Side-chain edits to a minibinder against a Lentzea PknH-like protein

The target is a PknH-like extracellular domain-containing protein from Lentzea.

Target sequence: MRVKRLATVMCALALTACTPTPTGPPPAVSLAPASTSDLVKAIDVKVKAALMPPETFDDVGGRFQSDKPKLTAEPTGTHGELSRVCEGVKADSGVSTSRNRVWAGPVIINQIVFGLVGADARHVLGAVRDKARSCRTWVDEAGKPEREVEADVELPELEGVEGSYAFCSSLTEISPPVWGCEAFLVRGDLVVGLRVVSGTEQMARQHLPEAARRAARSLAEVG

Starting minibinder sequence: MSEEHKTRVYPVELDGKEYYLLIPIKRRKDDGKITVKARPVLMSVDDNSLKPVSKEILKRILKQ

Predicted structure:
């Protein structure tokens, strides 16, 4: 009787050893190439909704220049870089889309909105912060221009934002240098990159916080 | 101070890619004298990268 029960227990153990595979999750099957195109289209709707309106900077003389749609649907293709800080930070996921808008006035304001598929926007933000804080100078892909991270920028409280980070850098190869202050805002599957470009650090730093507040407002309105 | 910042912006296309040529300036309001003029830079539409403009690239832009 005990030997027969041991054989039954061994069969139960064999069944238990097979249980780790009951999670046969075929949800990945629904991500066929046609599903990838549908995912990119759905993300692009969110990306468009997160763009600041053309009139956003009228009050400070920021004239809207254009928007440029860019749609990327490559599982392994090149994605836009979120930031050139240090060795660069990419929106790594295999599929993404982006759109941008530019305003020109006392400064240049560039907004790029990235829609991510298969990547965590908050993790991407952490990568930007870590690189900007750990690396003081770098050269771009072409080996020029050299950039220097000057300091973190304090941002105001941003409505509807799940994370933010900002810093300034300068193009030190040219004289006088050109300054770029960048902010990154994340919510859900969206990353908003802002860059304020000026011939002086003071102007770039001065304009970034309000630009970030306005970008956050548009980001918060995305459903 | 009676100064204003201006950045002149020109959309340009080089090798099938789109850029903005940026010329940051600072000018006194009284007489229009430019007190700060940065070297022109290109801003990539795709990734916000900024690059100085070479003589060769500037000549290509001016011929458009």
């Amino acid at each position: 009787m005990r030997v027969k029960r041991l054989a039954t227990v061994m069969c139960a153990l064999a069944l238990t050893a097979c249980t780790p595979t009951p999670t046969g999750p075929p949800p990945a099957v629904s991500l066929a190439p046609a599903s990838t195109s549908d995912l990119v289209k759905a993300i692009d709707v969110k990306v468009k909704a997160a763009l600041m309106p053309p009139e956003t900077f009228d009050d400070v003389g920021g004239r809207f220049q254009s928007d440029k749609p860019k749609l990327t649907a490559e599982p392994t293709g090149t994605h836009g870089e979120l930031s050139r800080v240090c060795e660069g930070v990419k929106a790594d996921s295999g599929v993404s889309t982006s759109r941008n808008r530019v305003w020109a006035g006392p400064v240049i304001i560039n907004q790029i909105v990235f829609g991510l598929v298969g990547a965590d926007a908050r993790h991407v933000l952490g990568a930007v912060r870590d690189k900007a804080r750990s690396c003081r100078t770098w050269v771009d892909e072409a080996g020029k221009p050299e950039r220097e991270v000057e300091a973190d920028v304090e941002l105001p409280e941003l409505e509807g934002v799940e994370g933010s980070y900002a810093f300034c850098s300068s193009l030190t190869e040219i004289s006088p240098p050109v300054w770029g202050c960048e902010a990154f805002l994340v919510r859900g599957d969206l990353v908003v990159g802002l860059r304020v470009v000026s011939g002086t650090e003071q102007m770039a730093r001065q304009h970034l916080p309000e630009a970030a507040r306005r970008a956050a407002r548009s980001l918060a309105e995305v459903g | 101070m009676s100064e204003e910042h201006k950045t002149r912006v020109y959309p340009v296309e080089l090798d099938g890619k789109e850029y903005y040529l940026l010329i940051p300036i600072k000018r006194r309001k009284d007489d229009g004298k430019i007190t700060v003029k940065a070297r022109p830079v290109l801003m990539s539409v795709d990734d916000n990268s900024l690059k100085p403009v070479s003589k060769e690239i500037l000549k290509r832009i001016l011929k458009q």

All structures here are computer models, and every effect on binding is predicted from them rather than measured.

The first round examines Asp47His, in a binder loop where the aspartate lies close to the like charge of target Glu81. Predicted binding is diminished, and the starting design remains the current lead. The variant cannot be placed on the target with confidence, so the cause is unclear, but removing an apparent repulsion is evidently not enough.

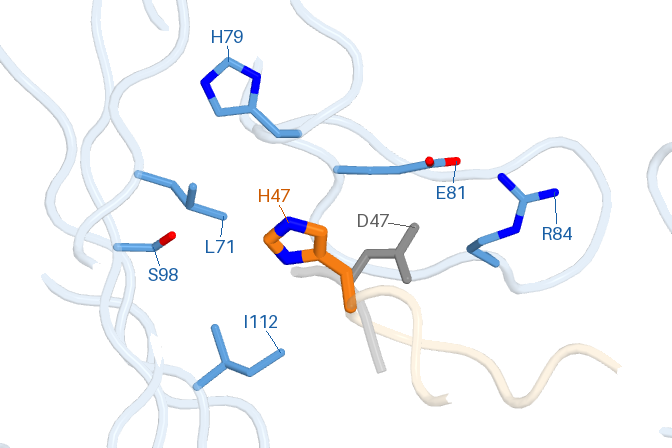
Asp47His near target Glu81 and Arg84, with the old side chain in gray, the new one in orange and target residues in blue. Here and below, any dashes link polar atoms that lie close in one sampled model; only those that persist from model to model count as bonds in the text.

Tyr20Arg replaces a tyrosine on the binder's second strand that hydrogen-bonds to target Ser66 and rests against Val102. When it is introduced, the complex is predicted to be weaker, and the edit is dropped. No reliable arrangement emerges. A flexible, charged arginine probably cannot reproduce the ring's combination of flat packing surface and well-placed hydroxyl.

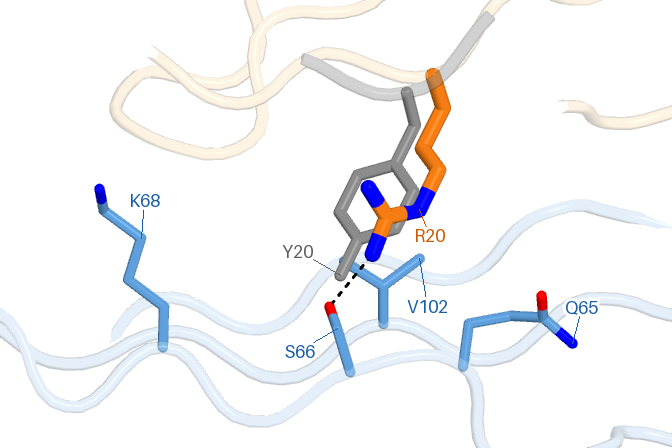
Tyr20Arg beside target Ser66, Lys68 and Val102.

Thr7Ser removes a methyl group from a first-strand residue that leans on target Ile108. Were the binder to take it on, the expected result would be improved binding, and this variant becomes the current lead. The binder shifts, and Ser7 keeps the Ile108 contact while hydrogen-bonding to the backbone of target Gly105 through both main chain and hydroxyl. The smaller residue may let the strand approach this target loop, outweighing the contact lost between binder Leu50 and target Leu171.

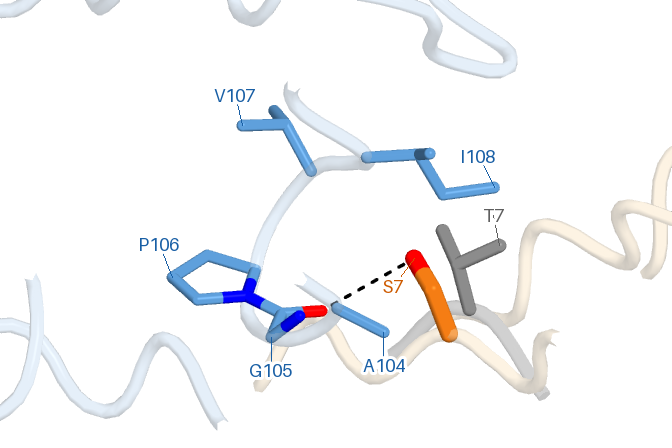
Thr7Ser with target Gly105, Val107 and Ile108.

The next round examines Ser49Gly, on the binder's fourth strand, where the serine lies against target Arg84. Computed binding is diminished, so the serine stays. The variant's position on the target is uncertain, but glycine offers no side chain to pack and may also loosen the strand.

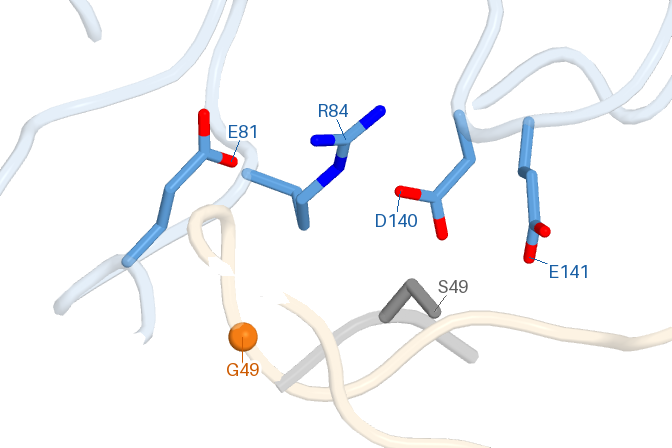
Ser49Gly, laid onto the earlier design's pose, near target Glu81 and Arg84.

Leu50His alters the neighbouring binder residue, which in the current lead contacts target Arg195. With histidine introduced, the predicted complex is far weaker, and leucine is retained. No trustworthy binding mode is found. The surrounding target surface includes Leu171, Val178 and Val197, a nonpolar patch that plausibly suits leucine much better than a polar ring.

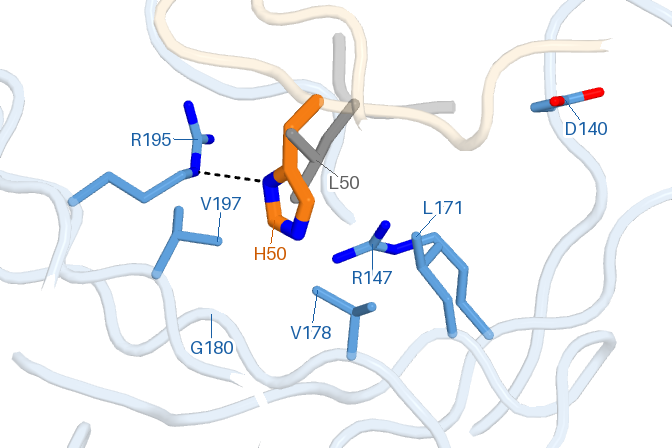
Leu50His among target Leu171, Val178, Arg195 and Val197.

Asn48Val, on the same strand, replaces a residue that hydrogen-bonds to target Arg195 and to the backbone of target Leu82. Were the binder to adopt it, a loss of binding would be expected, so it is set aside. The modelled complex is too uncertain to show new contacts. Valine branches close to the backbone and may fit poorly among these polar groups, so the result need not mean that asparagine is essential.

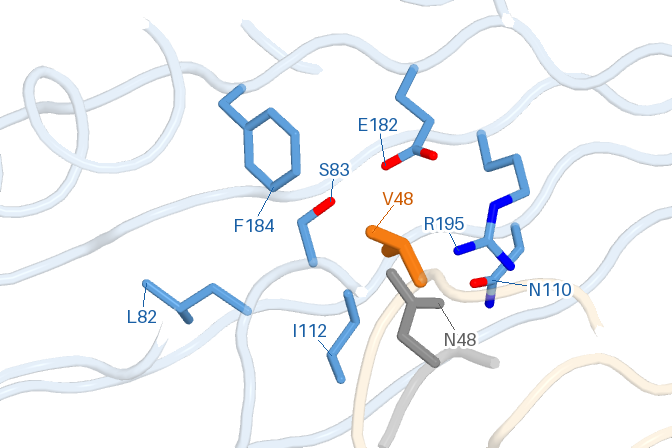
Asn48Val with target Leu82, Asn110, Ile112 and Arg195.

Pro52Met is examined next, at a binder loop proline nestled against target Pro145, Leu171, Glu173 and Ile174. Modelled binding is reduced, and the current lead stands. The variant has no well-defined placement; one possibility is that methionine is too long for this site.

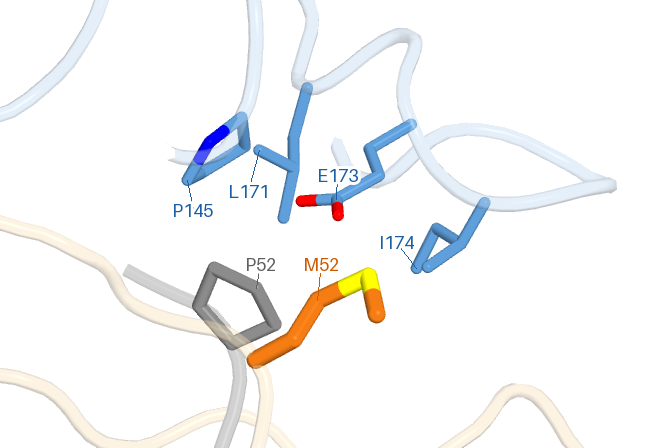
Pro52Met beside target Pro145, Leu171, Glu173 and Ile174.

Pro24Leu changes a proline in the binder's second strand that touches target Ser198. When leucine is introduced, the complex is predicted to be far tighter, and the variant becomes the current lead. Leu24 keeps the Ser198 contact and also reaches target Val178. It probably fills nonpolar space while restoring the backbone NH that proline denies a strand. Elsewhere, binder Arg39 moves from target Ile174 to Pro176, binder Leu50 gains target Val197, and binder Val9 loses target Ala104 and Ile108.

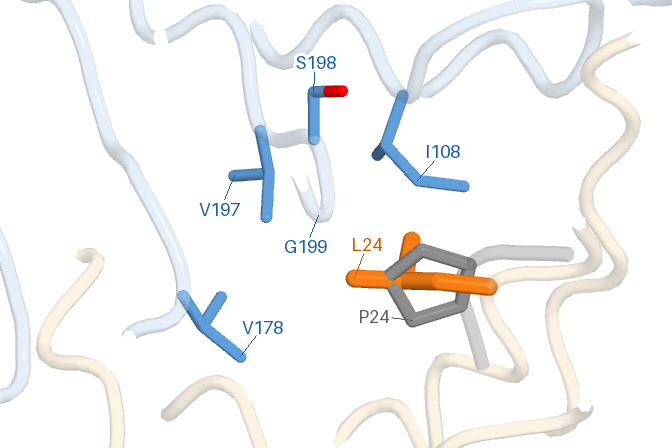
Pro24Leu with target Val178, Val197 and Ser198.

Arg39Gln replaces the third-strand arginine that now lies against target Pro176 and hydrogen-bonds to its backbone. Were the binder to take it on, essentially no change in binding would be expected, and arginine is kept. Gln39 preserves the hydrogen bond and packs against target Ile174 and Val178, while binder Ser7 gains a bond to the backbone of target Val107. A hydrogen-bond donor seems to serve at position 39 with or without a charge.

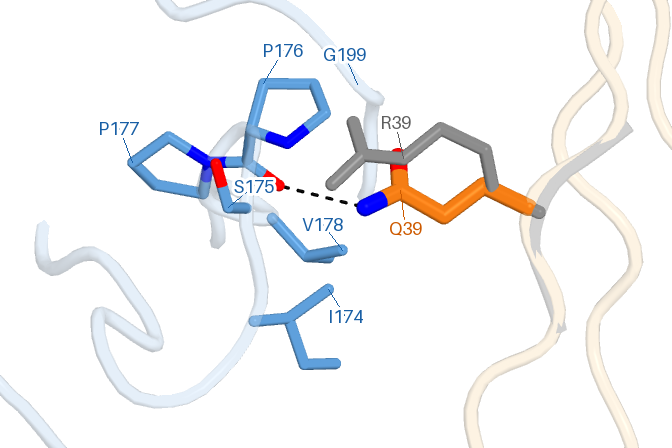
Arg39Gln near target Ile174, Pro176 and Val178.

Asp47Thr is examined in the binder loop, where the aspartate now touches target Arg84 as well as the like-charged Glu81. Predicted binding is about the same, and the edit is not carried forward. Threonine keeps both contacts without the negative charge, which suggests that the repulsion costs little, perhaps because Arg84 offsets it.

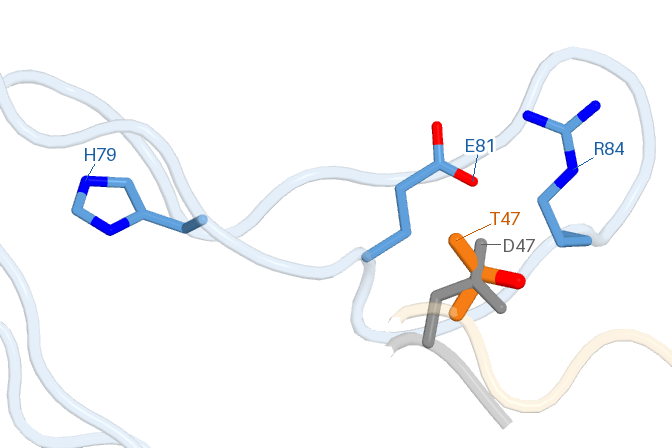
Asp47Thr beside target His79, Glu81 and Arg84.

The following round combines Glu18Trp + Leu24Met + Asp47His. Binder Glu18 forms a salt bridge with target Lys68, Leu24 meets target Val178 and Ser198, and Asp47 meets target Glu81 and Arg84. When all three edits are introduced, the computed complex is far weaker, and none is kept. No dependable structure results. Asp47His was unfavourable alone in the starting design, and losing the salt bridge and leucine's shape may add to the cost, but their shares cannot be separated.

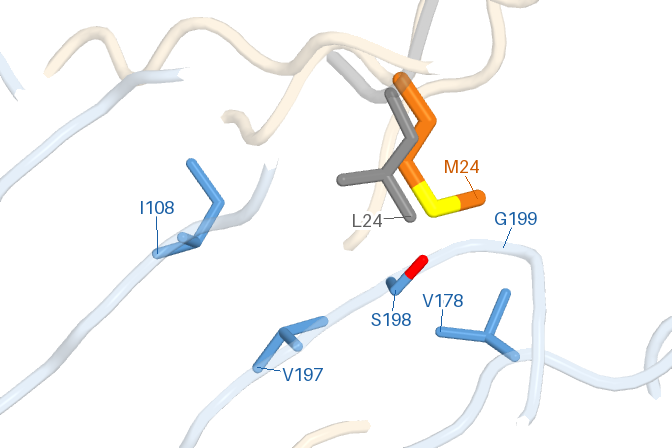
Leu24Met, laid onto the earlier design's pose, with target Val178, Val197 and Ser198.

Arg8Tyr + Asn48Gly + Pro52Ala also come together. On the binder's first strand, Arg8 only grazes target Ala104 and Ile108. Binder Asn48 now hydrogen-bonds to target Asn110 and Arg195 and contacts Ile112, while Pro52 still sits against target Pro145, Leu171, Glu173 and Ile174. Were the binder to take on this set, the predicted result would be better binding, and the variant becomes the current lead.

The new residues themselves touch little: Tyr8 and Gly48 merely brush the target, and Ala52 retains only target Glu173. Elsewhere, binder Ser7 gains hydrogen bonds to target Arg63 and Val107, and binder Val45 gains packing against target Lys68. Binder Asp47 loses target Arg84, and binder Leu50 loses a backbone hydrogen bond to target Arg147. Smaller residues may let the rest of the interface settle, but no single edit can be credited.

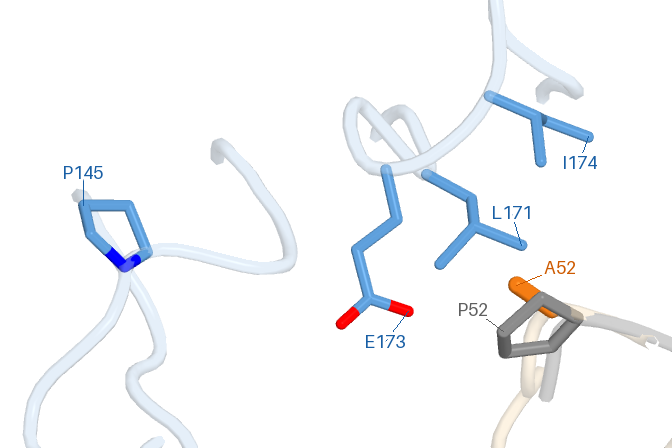
Pro52Ala with target Pro145, Leu171, Glu173 and Ile174.

His5Tyr + Asp47Asn + Lys51Arg is examined next. Binder His5, on the first strand, rests on target Pro106 and Met203; Asp47 touches target Glu81 and bonds through its backbone to target Arg195; and Lys51, on the fourth strand, scarcely reaches target Leu171. Predicted binding is greatly diminished, and the current lead is unchanged. The binder shifts, with Tyr5 on target Pro176, Asn47 bonded backbone to backbone with target Glu81, and Arg51 against the like charge of target Arg84. Binder Ser7 trades its bonds to target Arg63 and Gly105 for others to Ser198 and Gly199, possibly a poorer anchorage.

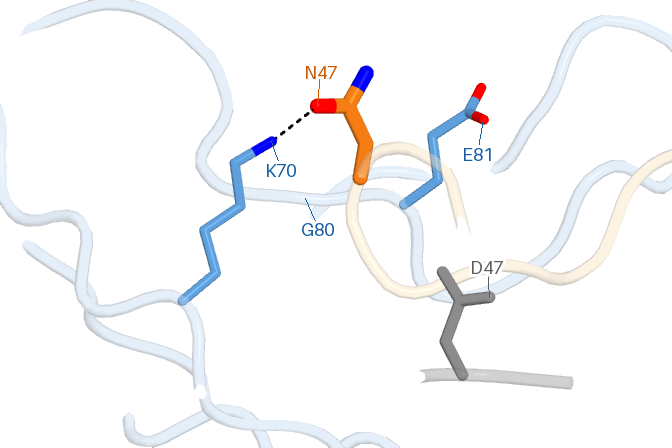
Asp47Asn near target Lys70, Gly80 and Glu81, with the old binder laid onto the new pose.

Asp47Asn is then made alone, starting from the same contacts with target Glu81 and Arg195. When it is introduced, the modelled complex is weaker, so aspartate stays. Asn47 again pairs with the backbone of Glu81, and the binder again shifts. Its His5 leaves target Pro106 and Met203 for Pro176, and its Ser7 leaves target Arg63 and bonds to Ser198 and Gly199. This edit thus appears sufficient to displace the binder, though it does not reproduce the whole loss of the previous round.

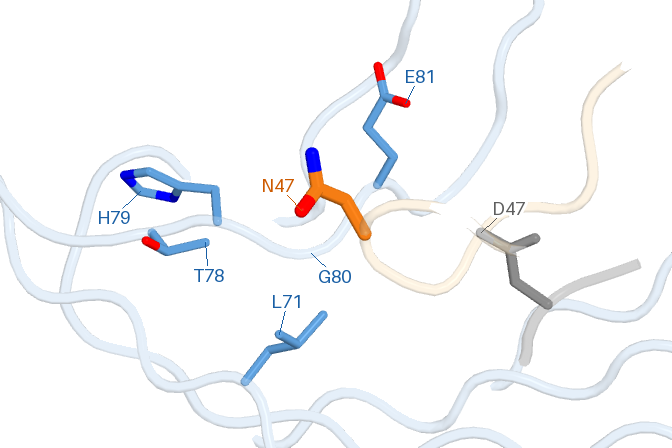
Asp47Asn near target His79, Gly80 and Glu81, with the old binder laid onto the new pose.

Lys51Arg alone replaces the binder lysine that skims target Leu171. Were the binder to take it on, binding would be expected to stay much the same, and lysine is retained. Arg51 now touches target Ala142, binder Lys17 gains a salt bridge with target Glu141, and binder Asp47 regains target Arg84. The contacts do not explain why these additions bring no clear benefit.

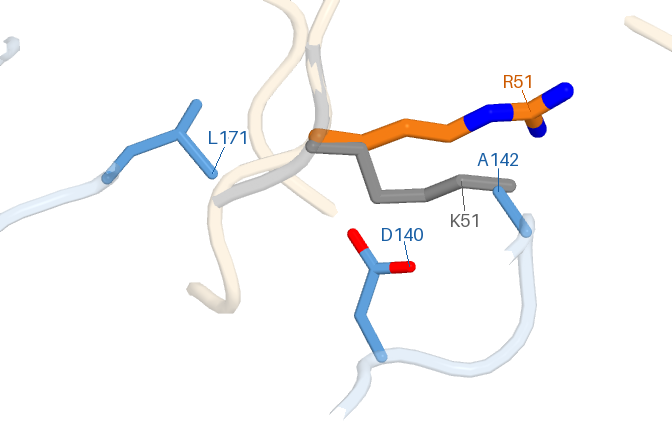
Lys51Arg beside target Asp140, Ala142 and Leu171.

The best design overall comes from the twelfth round and carries Thr7Ser + Arg8Tyr + Pro24Leu + Asn48Gly + Pro52Ala. It is predicted to bind far better than the starting design, with a confidently modelled interface.

Final sequence: MSEEHKSYVYPVELDGKEYYLLILIKRRKDDGKITVKARPVLMSVDDGSLKAVSKEILKRILKQ

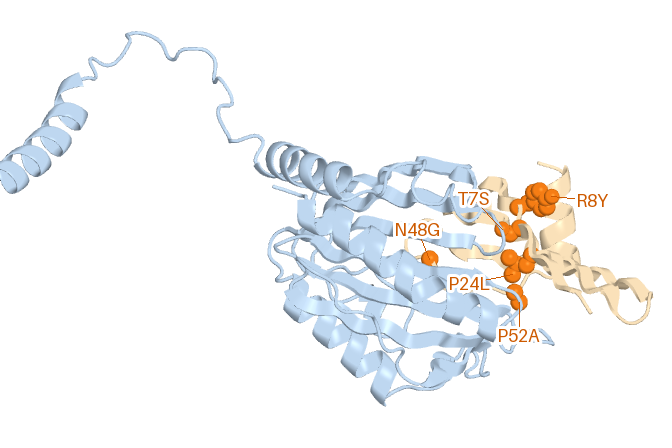
The whole final complex, with the target in pale blue, the binder in pale orange and side chains that differ from the start as orange spheres.

The predictions favor a binder whose strands lay nonpolar side chains across the target's strands: Leu22 on target Ile108 and Val197, Leu24 and Val41 on target Val178, and Leu50 on target Val197. Among single edits, gaining leucine at 24 and losing it at 50 have the largest predicted effects. Around this patch, the models favor a small hydroxyl side chain at binder position 7 for the target's Gly105 loop, tyrosine at 20 for target Ser66 and Asn100, a hydrogen-bond donor at 39 for target Pro176, and serine at 49 against target Arg84. Binder Glu18 and Asp46 form salt bridges with target Lys68 and Lys70, although neither is tested alone.

Small residues are accommodated at binder positions 48 and 52, at least together and alongside Tyr8, and position 47 accepts aspartate or threonine. The predictions disfavor arginine at 20, proline at 24, histidine or asparagine at 47, valine at 48, glycine at 49, methionine at 52 and, especially, histidine at 50.